A minibinder for a DUF2442 domain-containing protein

The binder covered a surface of strands, loops and short helices on a DUF2442 domain-containing protein from Alphaproteobacteria. The patch was rich in acidic side chains and serines, with a few hydrophobic residues among them.

Target sequence: MPGTVISDENWEEFEPVEAKCSDSELIVVLANGLKLSTPLWWYPPLLEASSDARNQIELSPSGLHWPDLDEDLSIDGMLQGRKYPGAKPPAEAAE

Starting minibinder, 86 residues: SEKLKELKKLLRDAKRDKKLWERGDLSPVFAKIMIIIFKRLMKKVGAVPSKEELKFIEEGAKDPEKFDEVYDKMIKIVEENIKKLQ

Structure prediction before any mutation:
Amino acid sequence: MPGTVISDENWEEFEPVEAKCSDSELIVVLANGLKLSTPLWWYPPLLEASSDARNQIELSPSGLHWPDLDEDLSIDGMLQGRKYPGAKPPAEAAE
Amino acid sequence: SEKLKELKKLLRDAKRDKKLWERGDLSPVFAKIMIIIFKRLMKKVGAVPSKEELKFIEEGAKDPEKFDEVYDKMIKIVEENIKKLQ
């Protein structure tokens, strides 16, 4: 991130306003227009879910919730590059 | 009502943030930010903490070891306000 310090005074600008999954990526749009994209292989329960289930996403000020999967992710975790324990890149990337 | 819908959303969001905190998915800096945001949202939707409750939340927000207790307090305040509308 650039030199801007995220705080309670500017958090509204970093609040998620849209989220969707492609076949390979989780894509989140923040209130300030910034788009975050992370690979789905970071989150095995999402990767293994049906397209319909992983695309039913509830937004909160802190992150995302998948009601059909009972999974949660934070914007903090996405910005920090946090993966689920045991997440493995697709085999083609490993070799 | 609109107030009841807002309170229910706040409750859901607070419970999810507590879950994220408990499993290490929020840093202390972000968890503190969220606690401050929830405090403001509670006031905005009319779930105003008592003087003693506000002090507990504000002092607890300074110490990550207290964050679980702070979340529990905020959740309880919102739940009580929902009950008053039902």
């Amino acid at each position: 991130m650039p030199g801007t310090v995220i705080s309670d005074e500017n958090w509204e600008e970093f609040e998620p306003v849209e989220a969707k999954c492609s076949d390979s990526e989780l894509i989140v749009v923040l209130a300030n227009g910034l788009k975050l994209s992370t690979p789905l292989w970071w989150y095995p329960p999402l990767l293994e879910a049906s397209s319909d289930a992983r695309n039913q996403i509830e937004l909160s000020p802190s992150g995302l919730h998948w009601p059909d999967l009972d999974e949660d992710l934070s914007i903090d975790g996405m910005l920090q590059g946090r993966k689920y324990p045991g997440a493995k890149p697709p085999a083609e990337a490993a070799e | 009502s609109e107030k009841l819908k807002e309170l229910k959303k706040l409750l859901r969001d607070a419970k999810r943030d507590k879950k994220l905190w408990e499993r290490g998915d929020l840093s202390p800096v972000f968890a503190k930010i969220m606690i401050i945001i929830f405090k403001r949202l509670m006031k905005k939707v009319g779930a105003v903490p008592s003087k003693e409750e506000l002090k507990f939340i504000e002092e607890g927000a300074k110490d990550p070891e207290k964050f679980d207790e702070v979340y529990d307090k905020m959740i309880k305040i919102v739940e009580e306000n929902i009950k008053k509308l039902q």

All structures and binding changes here came from computational prediction, and none was measured. The starting design met the target through its first two helices and the loop between them. Each trial applied one or two swaps to the baseline, meaning the best design up to that point.

1. When p.Glu6Leu was applied, binding was predicted to weaken. Neither side chain at this helix 1 position made steady contact with the target. Elsewhere, helix 1 gained contacts while binder Ile33 lost its packing against target Ile6, Ser7 and Asp8, so the cost may have been indirect. The swap was dropped.

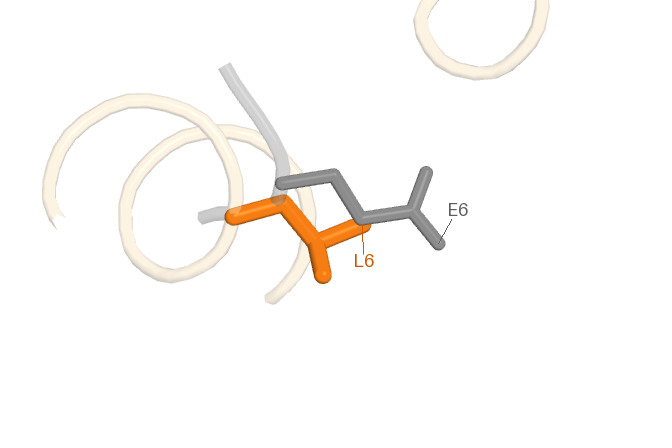
Close-up of p.Glu6Leu, with the old side chain gray and the new one orange; target residues, blue in close-ups, were too distant to draw. Only one of the repeated predictions is pictured each time, with dashes for its possible hydrogen bonds; the description keeps to bonds found in a majority of the models.

2. p.Asp13His + p.Leu20Gln — predicted call: worse. In helix 1, His13 still lay against target Ser60 and added a hydrogen bond to target Glu58, while Gln20 rested on target Asp72 as leucine had. However, binder Lys19 and Arg23 lost bonds to Asp72, and binder Asp25 lost its backbone hydrogen bond to target Ser74. Those losses may have outweighed the gains, though neither swap could be blamed alone. The baseline stood.

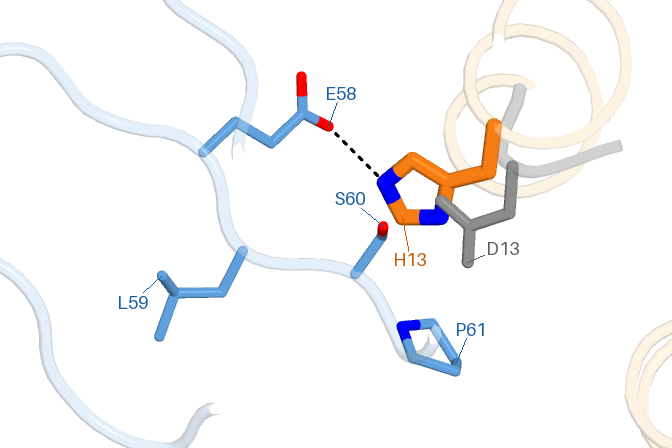
The p.Asp13His swap beside target Glu58, Leu59, Ser60 and Pro61.

3. Trial p.Ile36Lys + p.Arg40Tyr — computed effect: unfavorable for binding. Both helix 2 positions had touched target Asp8. Lys36 kept that packing and added a salt bridge, but Tyr40 found no steady partner, giving up arginine's salt bridge, packing and hydrogen bond to the Asp8 backbone. The new charge pair apparently did not compensate, and both swaps were discarded.

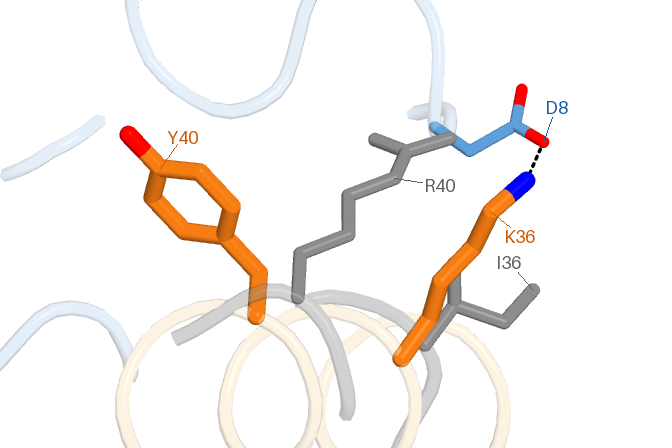
The p.Ile36Lys + p.Arg40Tyr swaps with target Asp8.

4. With p.Lys19Asn + p.Ile33Gln, binding was expected to weaken sharply. The variant could not be placed reliably on the target, so its contacts were unknown. In the baseline, Lys19 of helix 1 formed salt bridges with target Asp70 and Asp72, and Ile33 of helix 2 nestled against target Ile6, Ser7, Asp8 and Trp11. Removing a charge from one and making the other polar could have loosened either helix. Neither swap was kept.

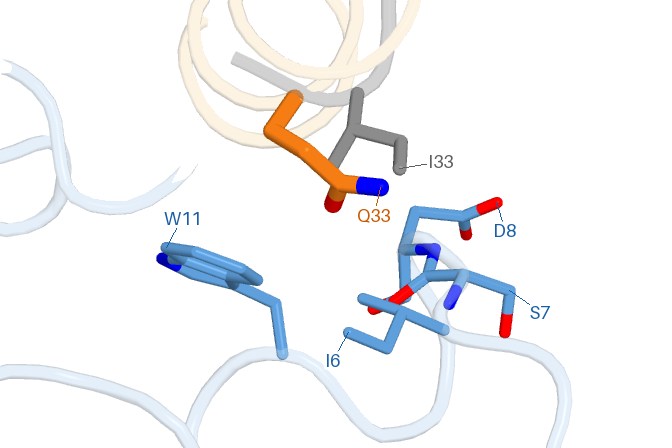
The p.Ile33Gln swap, laid onto the earlier design's pose, with target Ile6, Ser7, Asp8 and Trp11.

5. p.Asp25Tyr + p.Ile33Tyr — predicted call: far worse. Again, no trustworthy arrangement of the complex emerged. The backbone of Asp25, in the binder's loop, had hydrogen-bonded to target Ser74 and Arg82. A bulky ring might have disturbed that loop or crowded the site of binder Ile33, but the trial could not separate these possibilities. The baseline was unchanged.

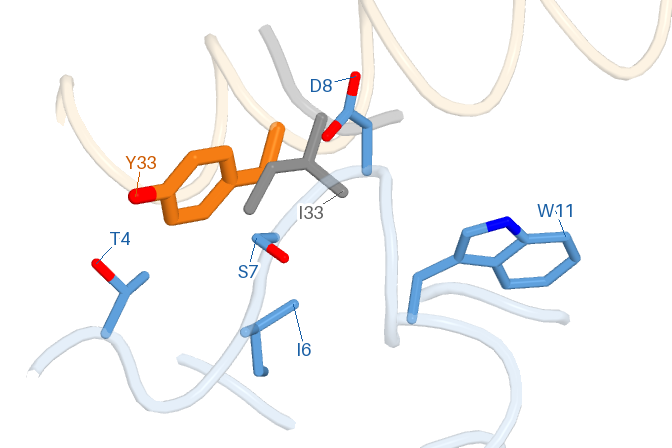
The p.Ile33Tyr swap among target Thr4, Ile6, Ser7, Asp8 and Trp11.

6. Trial p.Asp13Trp + p.Arg16Leu — computed effect: strongly favorable for binding. In helix 1, Asp13 had touched only target Ser60, whereas Trp13 covered Ser60 and Pro61 and hydrogen-bonded to the backbone of target Leu59. Arg16 had paired with target Glu58 and leaned on His65; Leu16 instead settled against target Gly63 and Asp72. Binder Ser27 lost its hydrogen bonds to target Asp76. A broad ring plausibly suited the proline and its acidic surroundings better than a carboxylate, although this trial alone could not divide the credit. Both swaps entered the baseline.

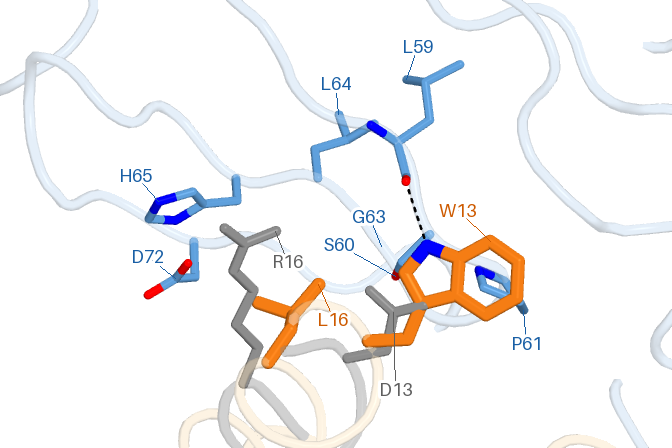
The p.Asp13Trp + p.Arg16Leu swaps with target Leu59, Ser60, Pro61, Gly63, His65 and Asp72.

7. When p.Leu16His was applied, modelled binding became much weaker. Histidine kept leucine's contacts with target Gly63 and Asp72, reached Leu64 and His65, and hydrogen-bonded to the Leu64 backbone. Meanwhile, packing was lost between binder Arg23 and target Asp72, and between binder Ile33 and target Ser7 and Asp8. Fitting the rigid ring may have shifted the binder, so that extra local contacts came at a wider cost. Leucine stayed.

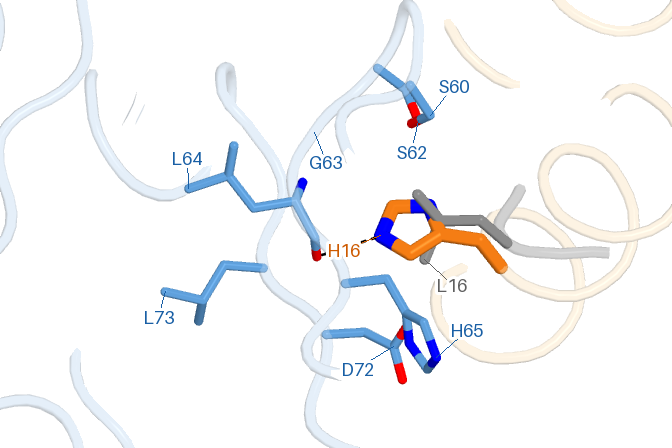
The p.Leu16His swap near target Gly63, Leu64, His65 and Asp72.

8. p.Leu20Arg + p.Asp25Thr — predicted call: far worse. Binder Leu20 had lain across target Asp72, Leu73 and Ser74. Arg20 retained only Asp72 of these, adding a salt bridge to it and hydrogen bonds to target Ser60, Ser62 and the Leu64 backbone. In the loop, Thr25 merely grazed target Ser74 and Arg82, where aspartate had made a backbone hydrogen bond and a salt bridge, respectively. The new polar bonds seemingly could not replace the old packing and loop attachment. Both swaps were dropped.

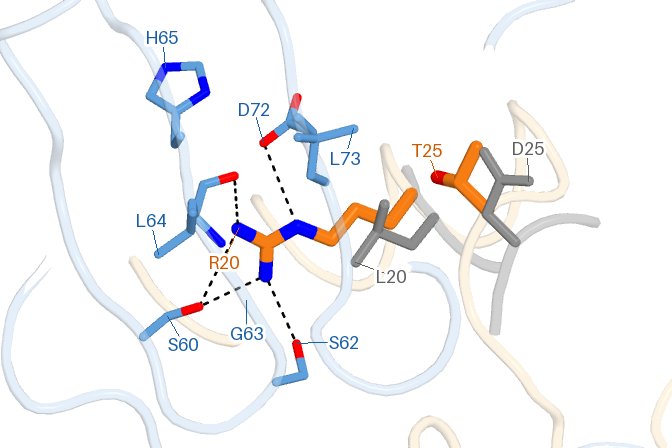
The p.Leu20Arg + p.Asp25Thr swaps with target Ser60, Ser62, Leu64, Asp72 and Leu73.

9. Trial p.Phe30Met — computed effect: unfavorable for binding. In helix 2, Phe30 had spanned target Ile6, Ser62 and Asp76. Methionine reached only the first two, and binder Ile33 slipped off target Ser7 and Asp8. The slimmer side chain probably filled the site less well while offering no new bond in return. It was not kept.

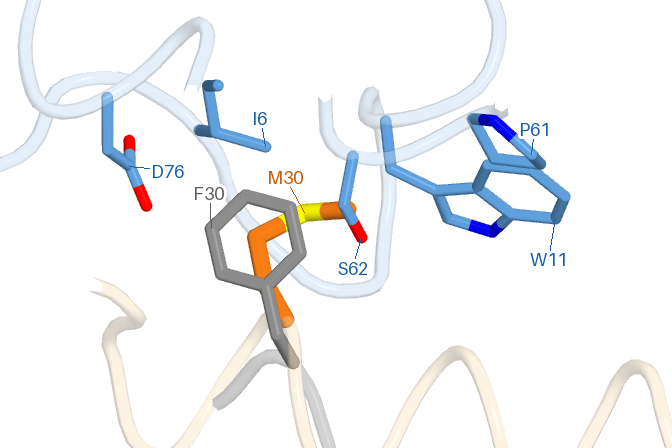
The p.Phe30Met swap among target Ile6, Trp11, Pro61, Ser62 and Asp76.

10. With p.Leu41Thr, binding was expected to stay about the same. Neither residue at this helix 2 position engaged the target steadily, which likely explained the tolerance for a smaller, more polar side chain. The baseline retained leucine.

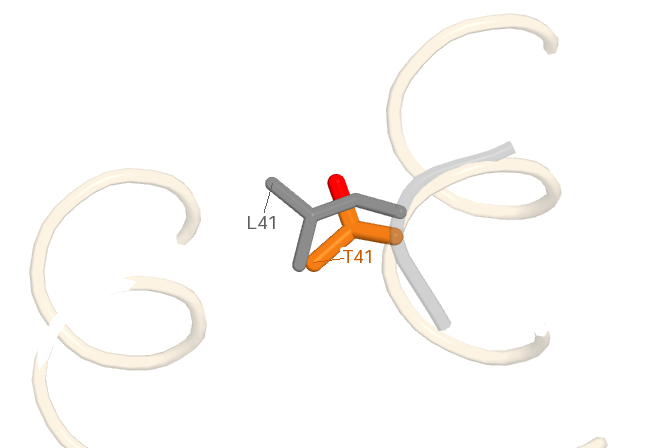
The p.Leu41Thr swap, with no target residue near enough to draw.

11. p.Ser27Gln + p.Phe67His — predicted call: better. In the binder's loop, Ser27 had only brushed target Thr4 and Asp76, while the longer Gln27 rested against Thr4. Binder position 67, in helix 4, had no steady target contact before or after. Glutamine's reach offered a possible explanation, but neither swap was tested alone. Both were carried forward.

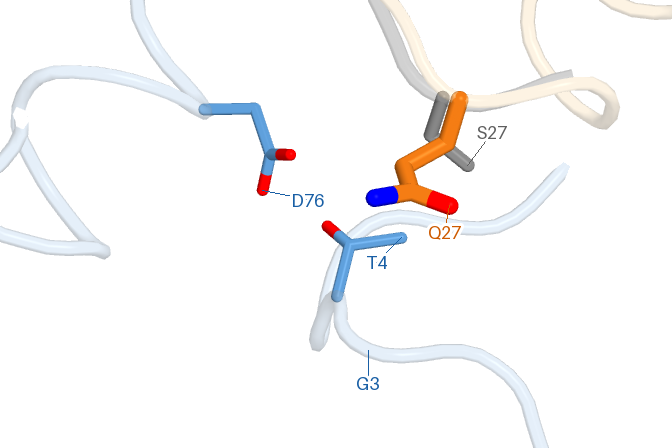
The p.Ser27Gln swap beside target Gly3, Thr4 and Asp76.

12. Trial p.Trp13Tyr — computed effect: roughly neutral for binding. Tyrosine preserved the packing on target Ser60 and Pro61 but lacked the hydrogen bond to the Leu59 backbone. This suggested that the aromatic face mattered more than that bond. Tryptophan remained in the baseline.

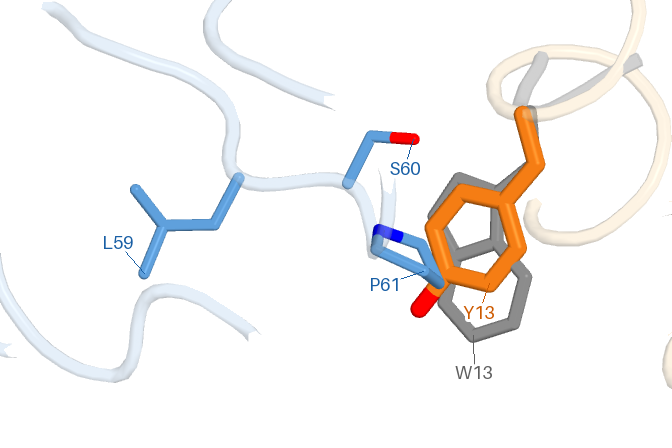
The p.Trp13Tyr swap with target Leu59, Ser60 and Pro61.

13. When p.Arg40Lys was applied, predicted binding hardly changed. In this baseline, binder Arg40 formed a salt bridge with target Glu12, which the shorter lysine scarcely reached. Either that bridge contributed little or a nearby positive charge was enough. The swap was not adopted.

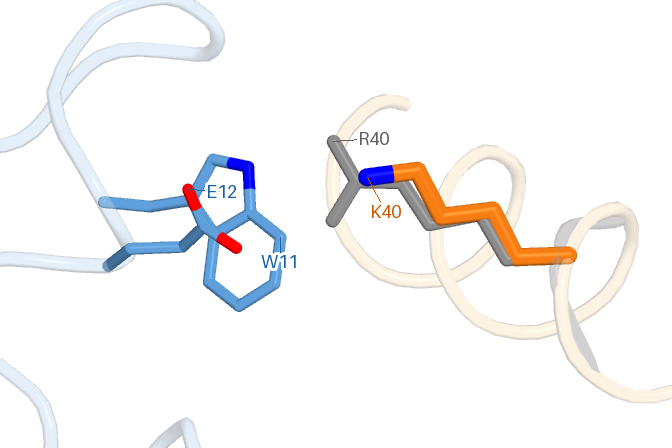
The p.Arg40Lys swap near target Trp11 and Glu12.

14. p.Phe30Arg — predicted call: better. Arginine preserved the packing against target Ile6 and Ser62, hydrogen-bonded to Ser62 and the Pro61 backbone, and formed a salt bridge with target Asp76. Binder Gln27 also gained hydrogen bonds to target Thr4 and Asp76. Unlike methionine, arginine appeared both to span the site and to satisfy its polar groups. This variant became the baseline.

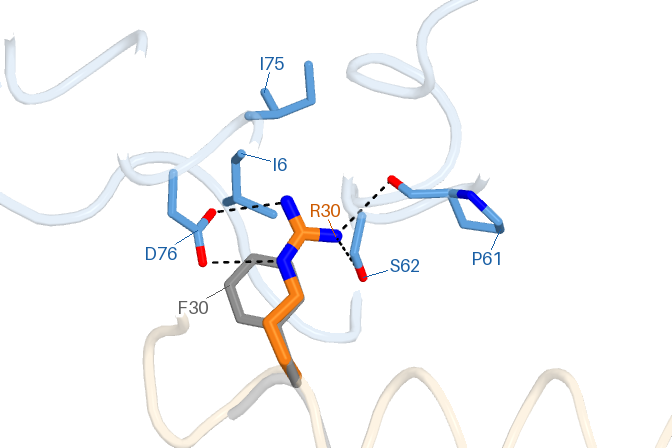
The p.Phe30Arg swap among target Ile6, Pro61, Ser62, Ile75 and Asp76.

15. Trial p.Trp13Phe — computed effect: about neutral for binding. Phenylalanine covered target Ser60 and Pro61 but could not donate a hydrogen bond to the Leu59 backbone, which binder Arg12 took up instead. As with tyrosine, ring packing seemed sufficient. The baseline kept tryptophan.

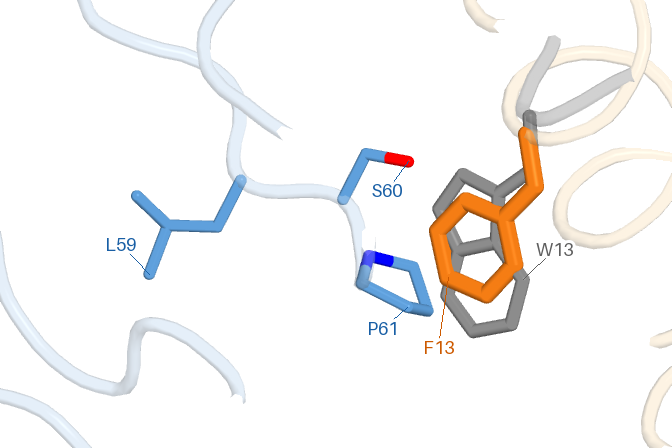
The p.Trp13Phe swap with target Leu59, Ser60 and Pro61.

16. With p.Leu16Arg, binding was expected to remain much the same. Restoring the original arginine traded packing on target Asp72 for a salt bridge with target Glu58 and contact with His65. The even exchange suggested that Trp13 had supplied most of the gain in trial 6, although the baseline had changed since then. Leucine was retained.

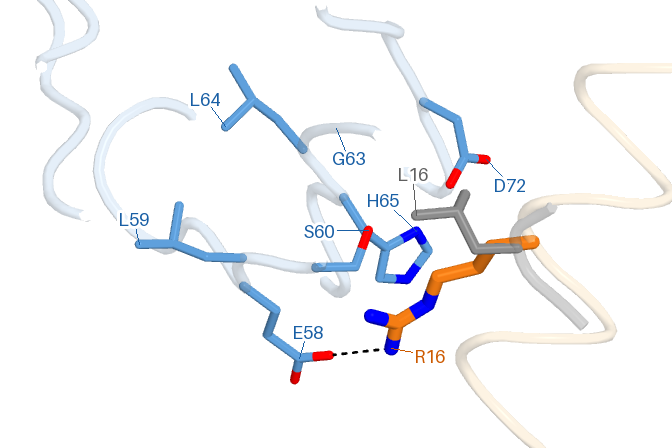
The p.Leu16Arg swap near target Glu58, Gly63, His65 and Asp72.

17. p.Ile33Asn — predicted call: far worse. Isoleucine had sat against target Ser7, Asp8 and Trp11. Asparagine hydrogen-bonded to Asp8 but kept only the packing on Trp11, and binder Trp13, Leu20 and Gln27 each lost a contact. The polar bond seemed a poor substitute for a branched hydrophobic side chain, consistent with trials 4 and 5. The swap was dropped.

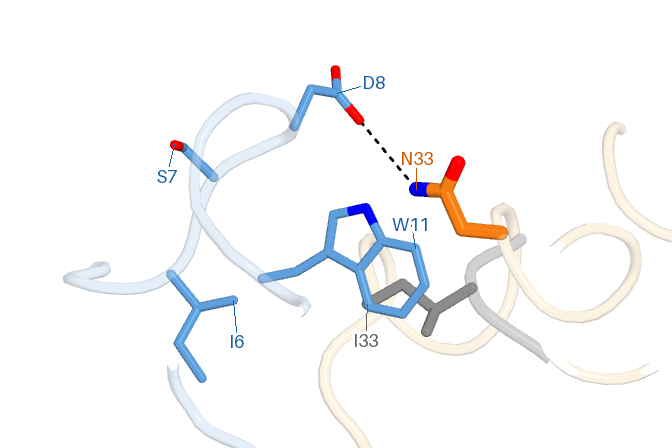
The p.Ile33Asn swap with target Ile6, Ser7, Asp8 and Trp11.

The best design overall came from trial 14 and carried p.Asp13Trp + p.Arg16Leu + p.Ser27Gln + p.Phe30Arg + p.Phe67His. It was predicted to bind far better than the starting design, with a confidently modelled interface.

Final sequence: SEKLKELKKLLRWAKLDKKLWERGDLQPVRAKIMIIIFKRLMKKVGAVPSKEELKFIEEGAKDPEKHDEVYDKMIKIVEENIKKLQ

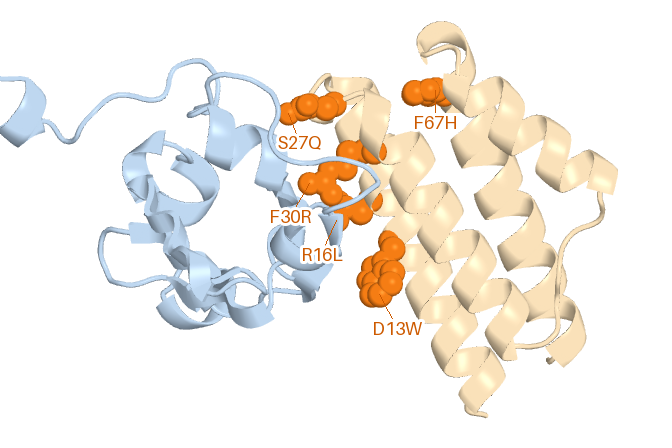
The whole final complex, with the target pale blue, the binder pale orange and the side chains that differed from the start as orange spheres.

Against this target, the predictions most clearly favored three binder features: an aromatic ring at position 13 over target Ser60 and Pro61, arginine at 30 reaching target Ser62 and Asp76, and hydrophobic isoleucine at 33 beside target Trp11. Leucine and arginine served about equally at binder position 16. Paired swaps gave less direct support for binder Lys19 near target Asp70 and Asp72, binder Leu20 along target Asp72 to Ser74, binder Asp25 by target Arg82, and binder Gln27 on target Thr4. Arginine or lysine was acceptable at binder position 40.

The predictions disfavored histidine at binder position 16, methionine at 30 and asparagine at 33, as well as the pairs that put glutamine or tyrosine at 33. They favored added polar bonds where the existing packing survived, and often penalized them when contacts elsewhere were lost.